User: The target is an acyl carrier protein from Clostridia: MSCADKVKELIAKQLNKPVADITEEKDVKVDLGADSLDVVDMIMSFEDEFGISVPDEEAVNIKTVGDIIKLIDEKASK
The starting binder is this nanobody: EVQLVESGGGLVQAGGSLRLSCVASGITDGLLWMAWYRQPPGNERDWVATIRGDRIEYADSVKGRFTVSRDNAKNTLYLQMNSLEPEDTATYYCWDFINDIWGQGTLVTVSS

The two are predicted to dock like this:
């Protein structure tokens, strides 16, 4: 399973939405309805799943599903 | 209304210790995601440490010397600073990620 597929599964699970709704252009708050606690939980889940660390200043700049996938790809490609 | 107030800064000699406090008011989330930053005179604000739930991470420059702790009963975040060096001189700020607010800062001056 690709990083992108796993990211979408984690987001869908956190927000209780169908995976098909989780597309890269979607804003996690505006389009998918995540609140600030959802964002905290999602980021911690990504860190645990992929064995990575996401700095606060990178976390605060995340807006879309695509932003998340790109960030994780960059950190996991090591 | 959420507010953060830092205190505990002051003048200390190199090798000394200080403990900073960040008192939060109006926060209902238990200080889930908090950080310390510092701004040396004439420079940009640098990351110092972050606490996320039970996980704490430190900048390399402070590992082993600084310790973050949290007292939810007092809604207070602490930064214990040991073995202080002149390079640690800065205004120290706490930051609440969830509410995206900063405190006013507390000045730490480390003299040789």
Where do they meet?

Model: On a mostly helical target surface, where hydrophobic L37, V40, I43, A59 and V60 lie beside acidic E47, D48 and D56. The nanobody contributes L32 and W33 from CDR1, T50, R52 and R55 from CDR2, and W95, F97 and I98 from CDR3. Numbering is sequential along each chain, not by an antibody scheme. All structures and binding outcomes here are computed, not measured.

User: Take the best design so far as the reference for each variant. What does R55→Y do?

Model: Predicted binding is weaker, so the starting design remains the reference. R55 forms salt bridges with the target's E47 and D48, which neutral tyrosine cannot do. That may explain the loss, though the variant's pose is uncertain.

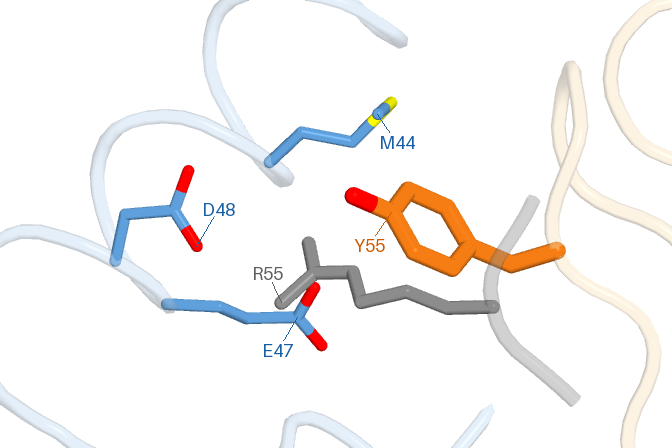
R55→Y near target M44, E47 and D48, with the old side chain gray, the new one orange and target residues blue. In every panel, a dashed line is a polar contact in that particular model; the text follows the consensus of the predictions, so the two can differ.

User: And E57→L + I98→Y?

Model: Predicted binding is much stronger, and this variant becomes the reference. I98 rests against target S36; the larger, polar-tipped Y98 also hydrogen-bonds to that residue's backbone and reaches target V40. Binder L32 gains contact with S36 too. In CDR2, E57 only grazes target S53, and L57 makes no lasting contact. The contacts point toward the tyrosine, but neither change is tested alone.

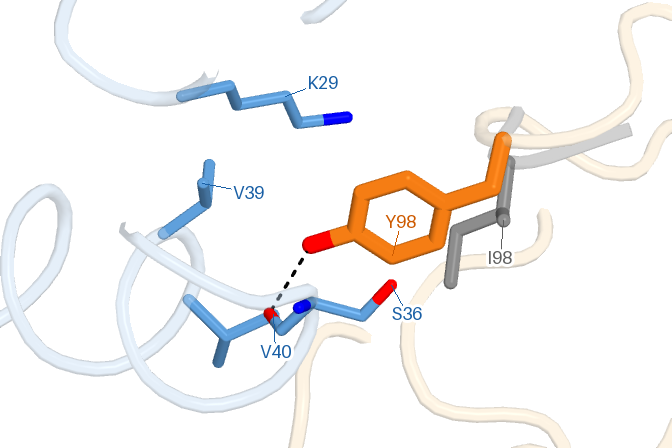
I98→Y near target K29, S36, V39 and V40, with the old binder laid onto the new pose.

User: What about R55→K + Y98→L?

Model: The pair is predicted to be very harmful and is dropped. K55 keeps the salt bridge to target E47 but lacks arginine's contacts with D48 and M44. L98 still touches target S36, without the hydrogen bond or the reach to V40. Either change could be responsible.

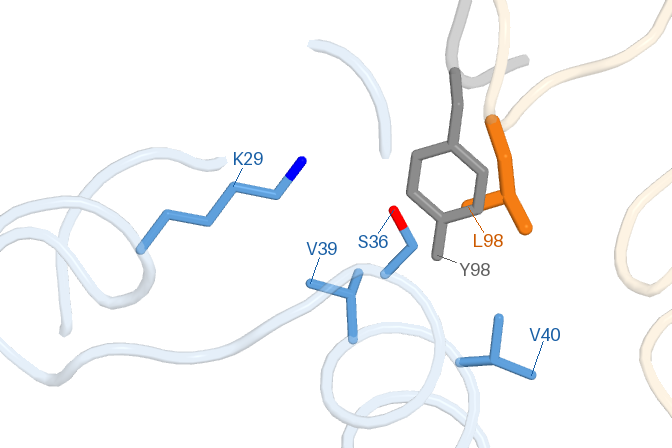
Y98→L beside target K29, S36, V39 and V40.

User: How does G53→E fare?

Model: Predicted binding is about the same, so glycine stays. In CDR2, G53 hardly reaches target V40, whereas glutamate lies against L37, V40 and M44. Binder D29 and R52 also gain contacts, with target S36 and V40 respectively. The new negative charge sits near target D41, however, and repulsion may cancel the added packing.

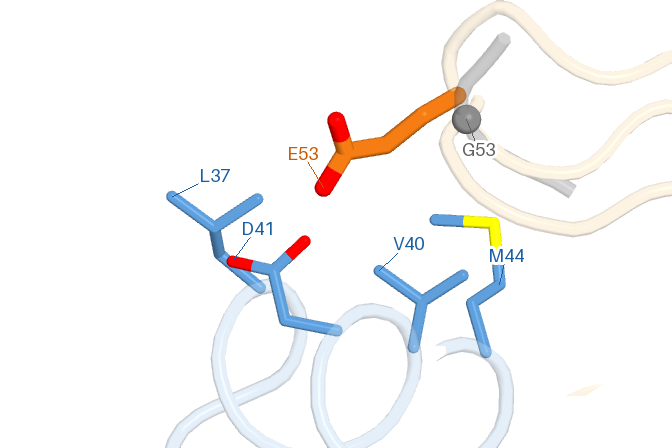
G53→E among target L37, V40, D41 and M44.

User: What happens with R52→Y?

Model: Predicted binding is much weaker, and the reference stands. R52 forms salt bridges with target E47 and D56 and hydrogen-bonds to the backbone of V54. The variant cannot be placed reliably, but tyrosine probably cannot replace a charged group that donates hydrogen bonds in several directions.

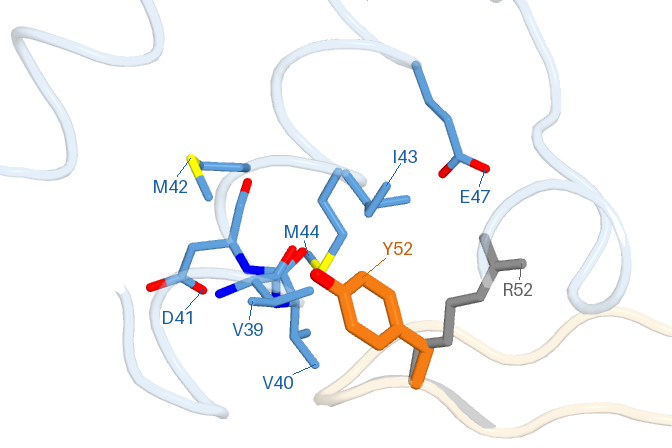
R52→Y near target V40, I43, M44 and E47, with the variant laid onto the earlier design's pose.

User: And T50→R + Y98→R?

Model: Together they are predicted to be harmful, and neither is kept. T50 hydrogen-bonds to target D56, while R50 touches P55 and forms salt bridges with the target's D56 and E57. R98 still hydrogen-bonds to target S36 and lies against L37 and V40. Binder Y37 and F97 gain contacts, but L32 loses target S36 and L37, and R55 loses target M44. Accommodating the long arginines may cost more than the new salt bridges return.

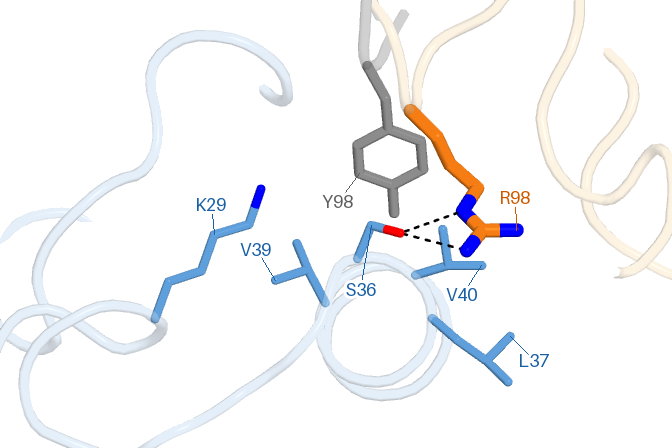
Y98→R beside target K29, S36, L37, V39 and V40.

User: What does L32→P do?

Model: It strengthens predicted binding and joins the reference. Proline keeps leucine's contacts with target S36 and L37 and adds V40. The backbone of binder G30 now hydrogen-bonds to target S36, while Y98 gives up its own bond there. R52 gains target V40, and F97 gains target V39. Proline restricts the backbone, so it may hold CDR1 in a shape that fits this helix.

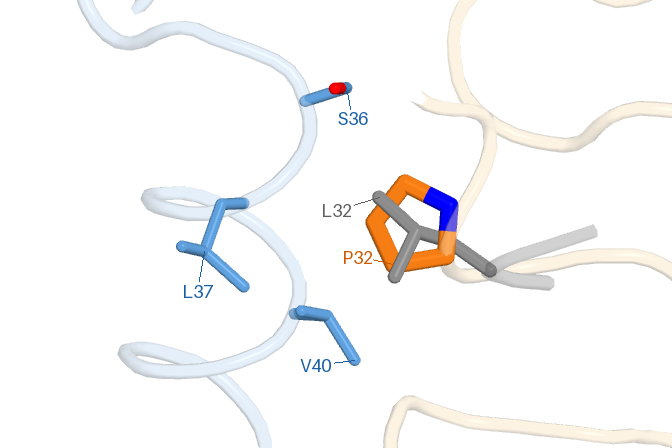
L32→P against target S36, L37 and V40.

User: How about Y98→K?

Model: Predicted binding falls sharply, so tyrosine stays. In the current reference, Y98 lies along target K29, D35, S36 and V39, hydrogen-bonds to the backbone of A34, and bonds to K29 through its own backbone. The variant has no dependable pose; a flexible lysine presumably cannot supply the ring's broad surface.

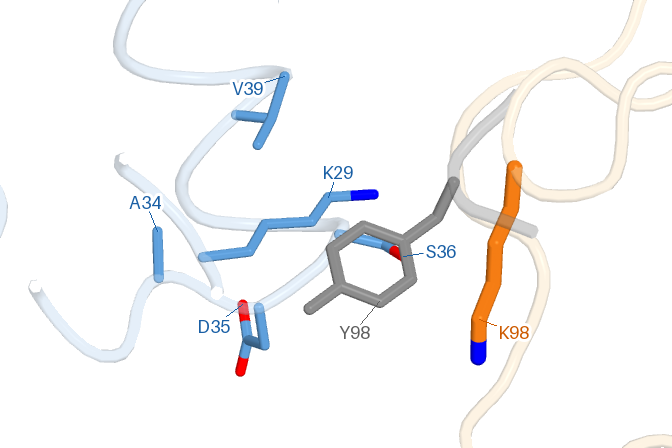
Y98→K near target K29, A34, D35, S36 and V39.

User: And Y98→R by itself?

Model: This is also predicted to be very harmful and is discarded. With the pose uncertain, it is unclear whether any of tyrosine's contacts survive. Losing the aromatic ring and bringing positive charge near target K29 are both plausible causes.

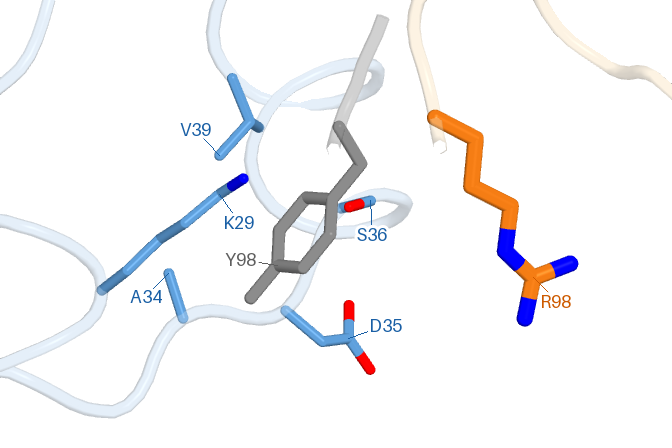
Y98→R near target K29, A34, D35, S36 and V39.

User: What comes of G30→N?

Model: The change is predicted to be harmless but brings no gain, so G30 remains. Its CDR1 backbone hydrogen bond to target S36 gives way to a glancing contact, suggesting that this bond is dispensable.

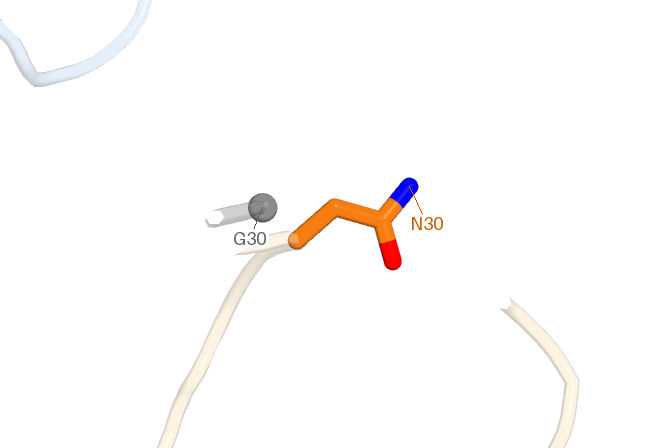
G30→N, with no target residue close enough to be drawn.

User: What about R52→F + W95→N?

Model: Predicted binding is far weaker, and the reference holds. Phenylalanine cannot reproduce R52's polar bonds to target E47, V54 and D56, and asparagine is much smaller than W95, which leans on target D56 and V60. The variant's placement is unreliable, and the effects of the changes cannot be separated.

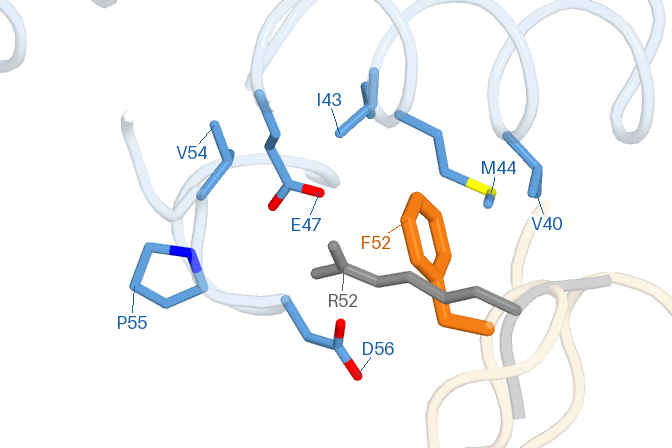
R52→F near target V40, I43, M44, E47, V54, P55 and D56.

User: And Y98→W?

Model: Predicted binding holds level, and Y98 is retained. Tryptophan covers the same target residues, K29, D35, S36 and V39, without tyrosine's hydrogen bonds. Binder G30 loses its bond to target S36, and R52 its contact with target V40. Set beside lysine and arginine, this suggests that an aromatic face matters more here than hydrogen bonding.

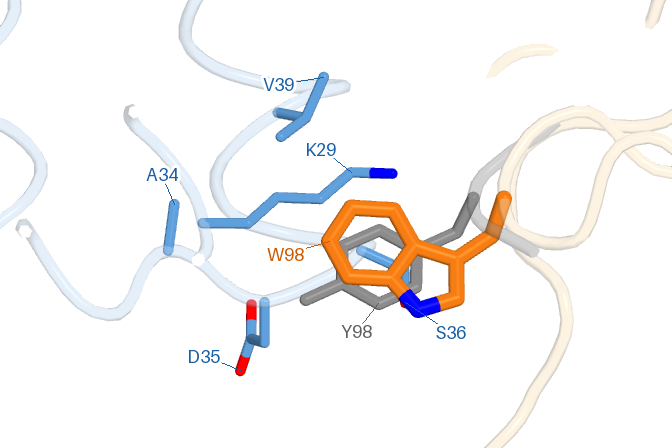
Y98→W beside target K29, A34, D35, S36 and V39.

User: What does W95→I do?

Model: It weakens predicted binding greatly and is not kept. W95 reaches target D56 and V60, while isoleucine has no stable contact. Binder W33 picks up V60 and F97 picks up D56, but G30, P32 and F97 lose their links to target S36, V40 and V39 respectively. The bulky indole may therefore support the seating of the wider interface.

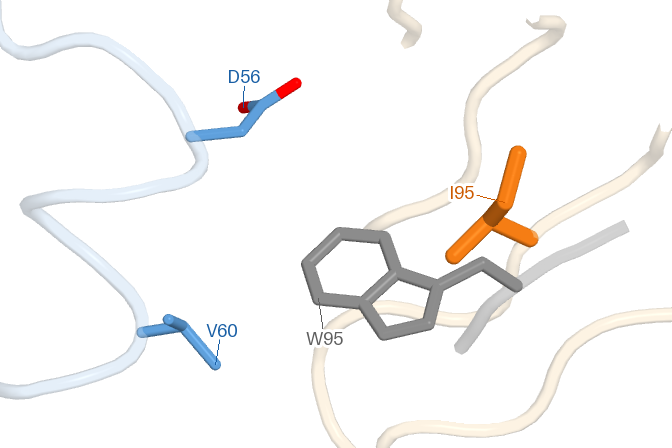
W95→I near target D56 and V60.

User: How does R55→K fare alone?

Model: It is predicted to be neutral, so R55 stays. Lysine preserves the salt bridge to target E47 while losing M44, and binder R52 loses target V40. Given the tyrosine result, positive charge seems to be what position 55 needs. This also implicates Y98→L in the earlier pair, although the reference has since changed.

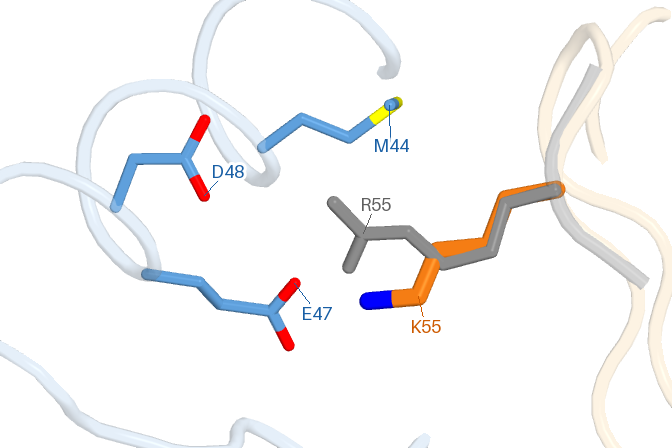
R55→K near target M44, E47 and D48.

User: And G53→K?

Model: Predicted binding is stronger, making this variant the reference. Where glycine only brushes target V40, lysine stretches across L37, V40 and M44 and forms a salt bridge with D41, although binder D100 loses contact with target V60. Glutamate covers the same hydrophobic patch without benefit, so the complementary charge probably makes the difference.

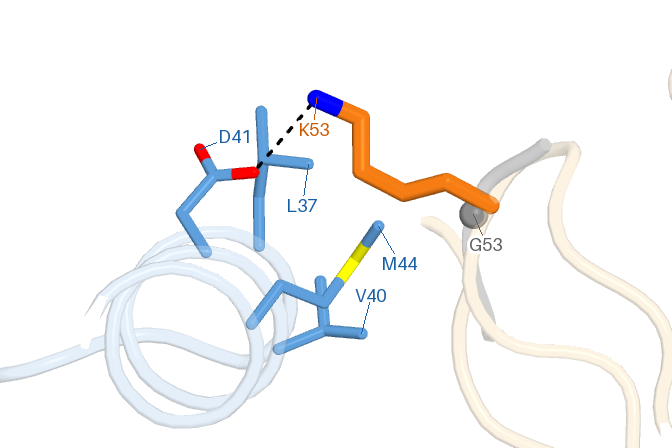
G53→K among target L37, V40, D41 and M44.

User: What about D29→S?

Model: Predicted binding is essentially unchanged, and D29 stays. In CDR1, serine removes a negative charge near target D35 and adds a hydrogen bond to target S36. Both look favorable, so the contacts do not explain the result.

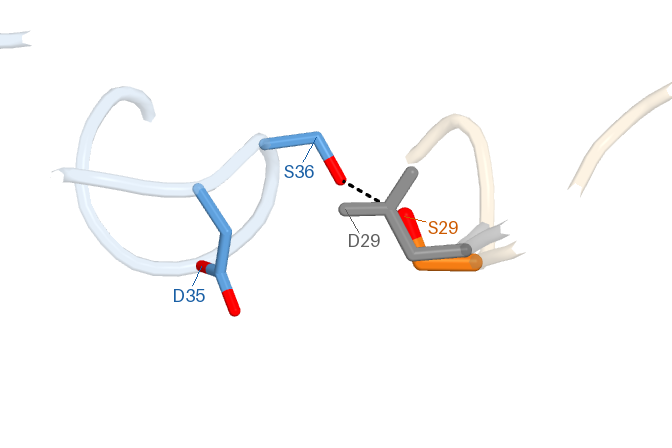
D29→S beside target D35 and S36.

User: And A35→Y + W95→K?

Model: This variant is predicted to bind much more weakly and is set aside. In CDR1, Y35 presses against target D56, which alanine scarcely reaches, but K95 loses tryptophan's hold on target D56 and V60. Binder W33 also loses D56, and R55 its salt bridge to target D48. Removing W95 could suffice, as the isoleucine variant suggests, but crowding by Y35 may contribute.

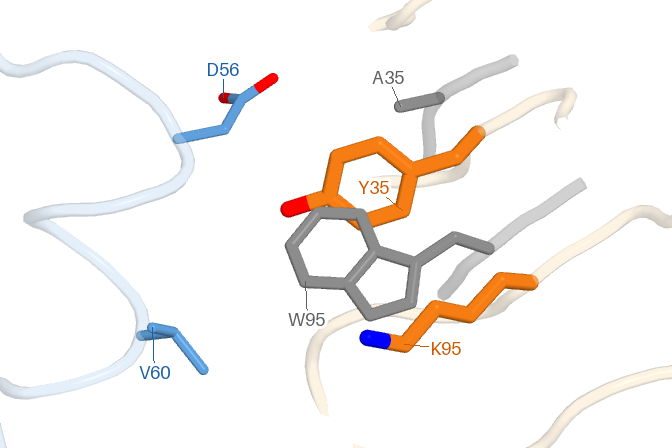
A35→Y + W95→K near target D56 and V60.

User: Which design is best overall?

Model: The one carrying L32→P + G53→K + E57→L + I98→Y, with a confidently modelled interface and much stronger predicted binding than the start: EVQLVESGGGLVQAGGSLRLSCVASGITDGLPWMAWYRQPPGNERDWVATIRKDRILYADSVKGRFTVSRDNAKNTLYLQMNSLEPEDTATYYCWDFYNDIWGQGTLVTVSS

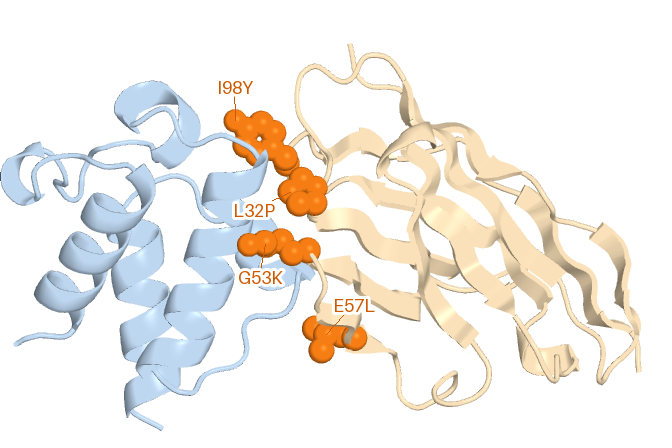
The whole final complex, with the target pale blue, the binder pale orange and side chains that differ from the start as orange spheres.

User: What does this target want from a binder?

Model: The predictions favor positive CDR2 side chains facing the target's acids: arginine at 52 for E47 and D56, lysine at 53 for D41, and arginine or lysine at 55 for E47. Binder W33 and T50 hydrogen-bond to target D56, and W33 and F97 cover hydrophobic surface, though none of these is varied alone. Proline is favored at binder position 32, against target S36, L37 and V40; tryptophan at 95, against target D56 and V60; and tyrosine or tryptophan at 98, along target K29, D35, S36 and V39.

They argue against trading the charge at binder positions 52 or 55 for an aromatic ring, shrinking W95, or putting lysine or arginine at 98. Even on this acidic target, extra positive charge is predicted to help only where it meets an acid while preserving the main packing around it.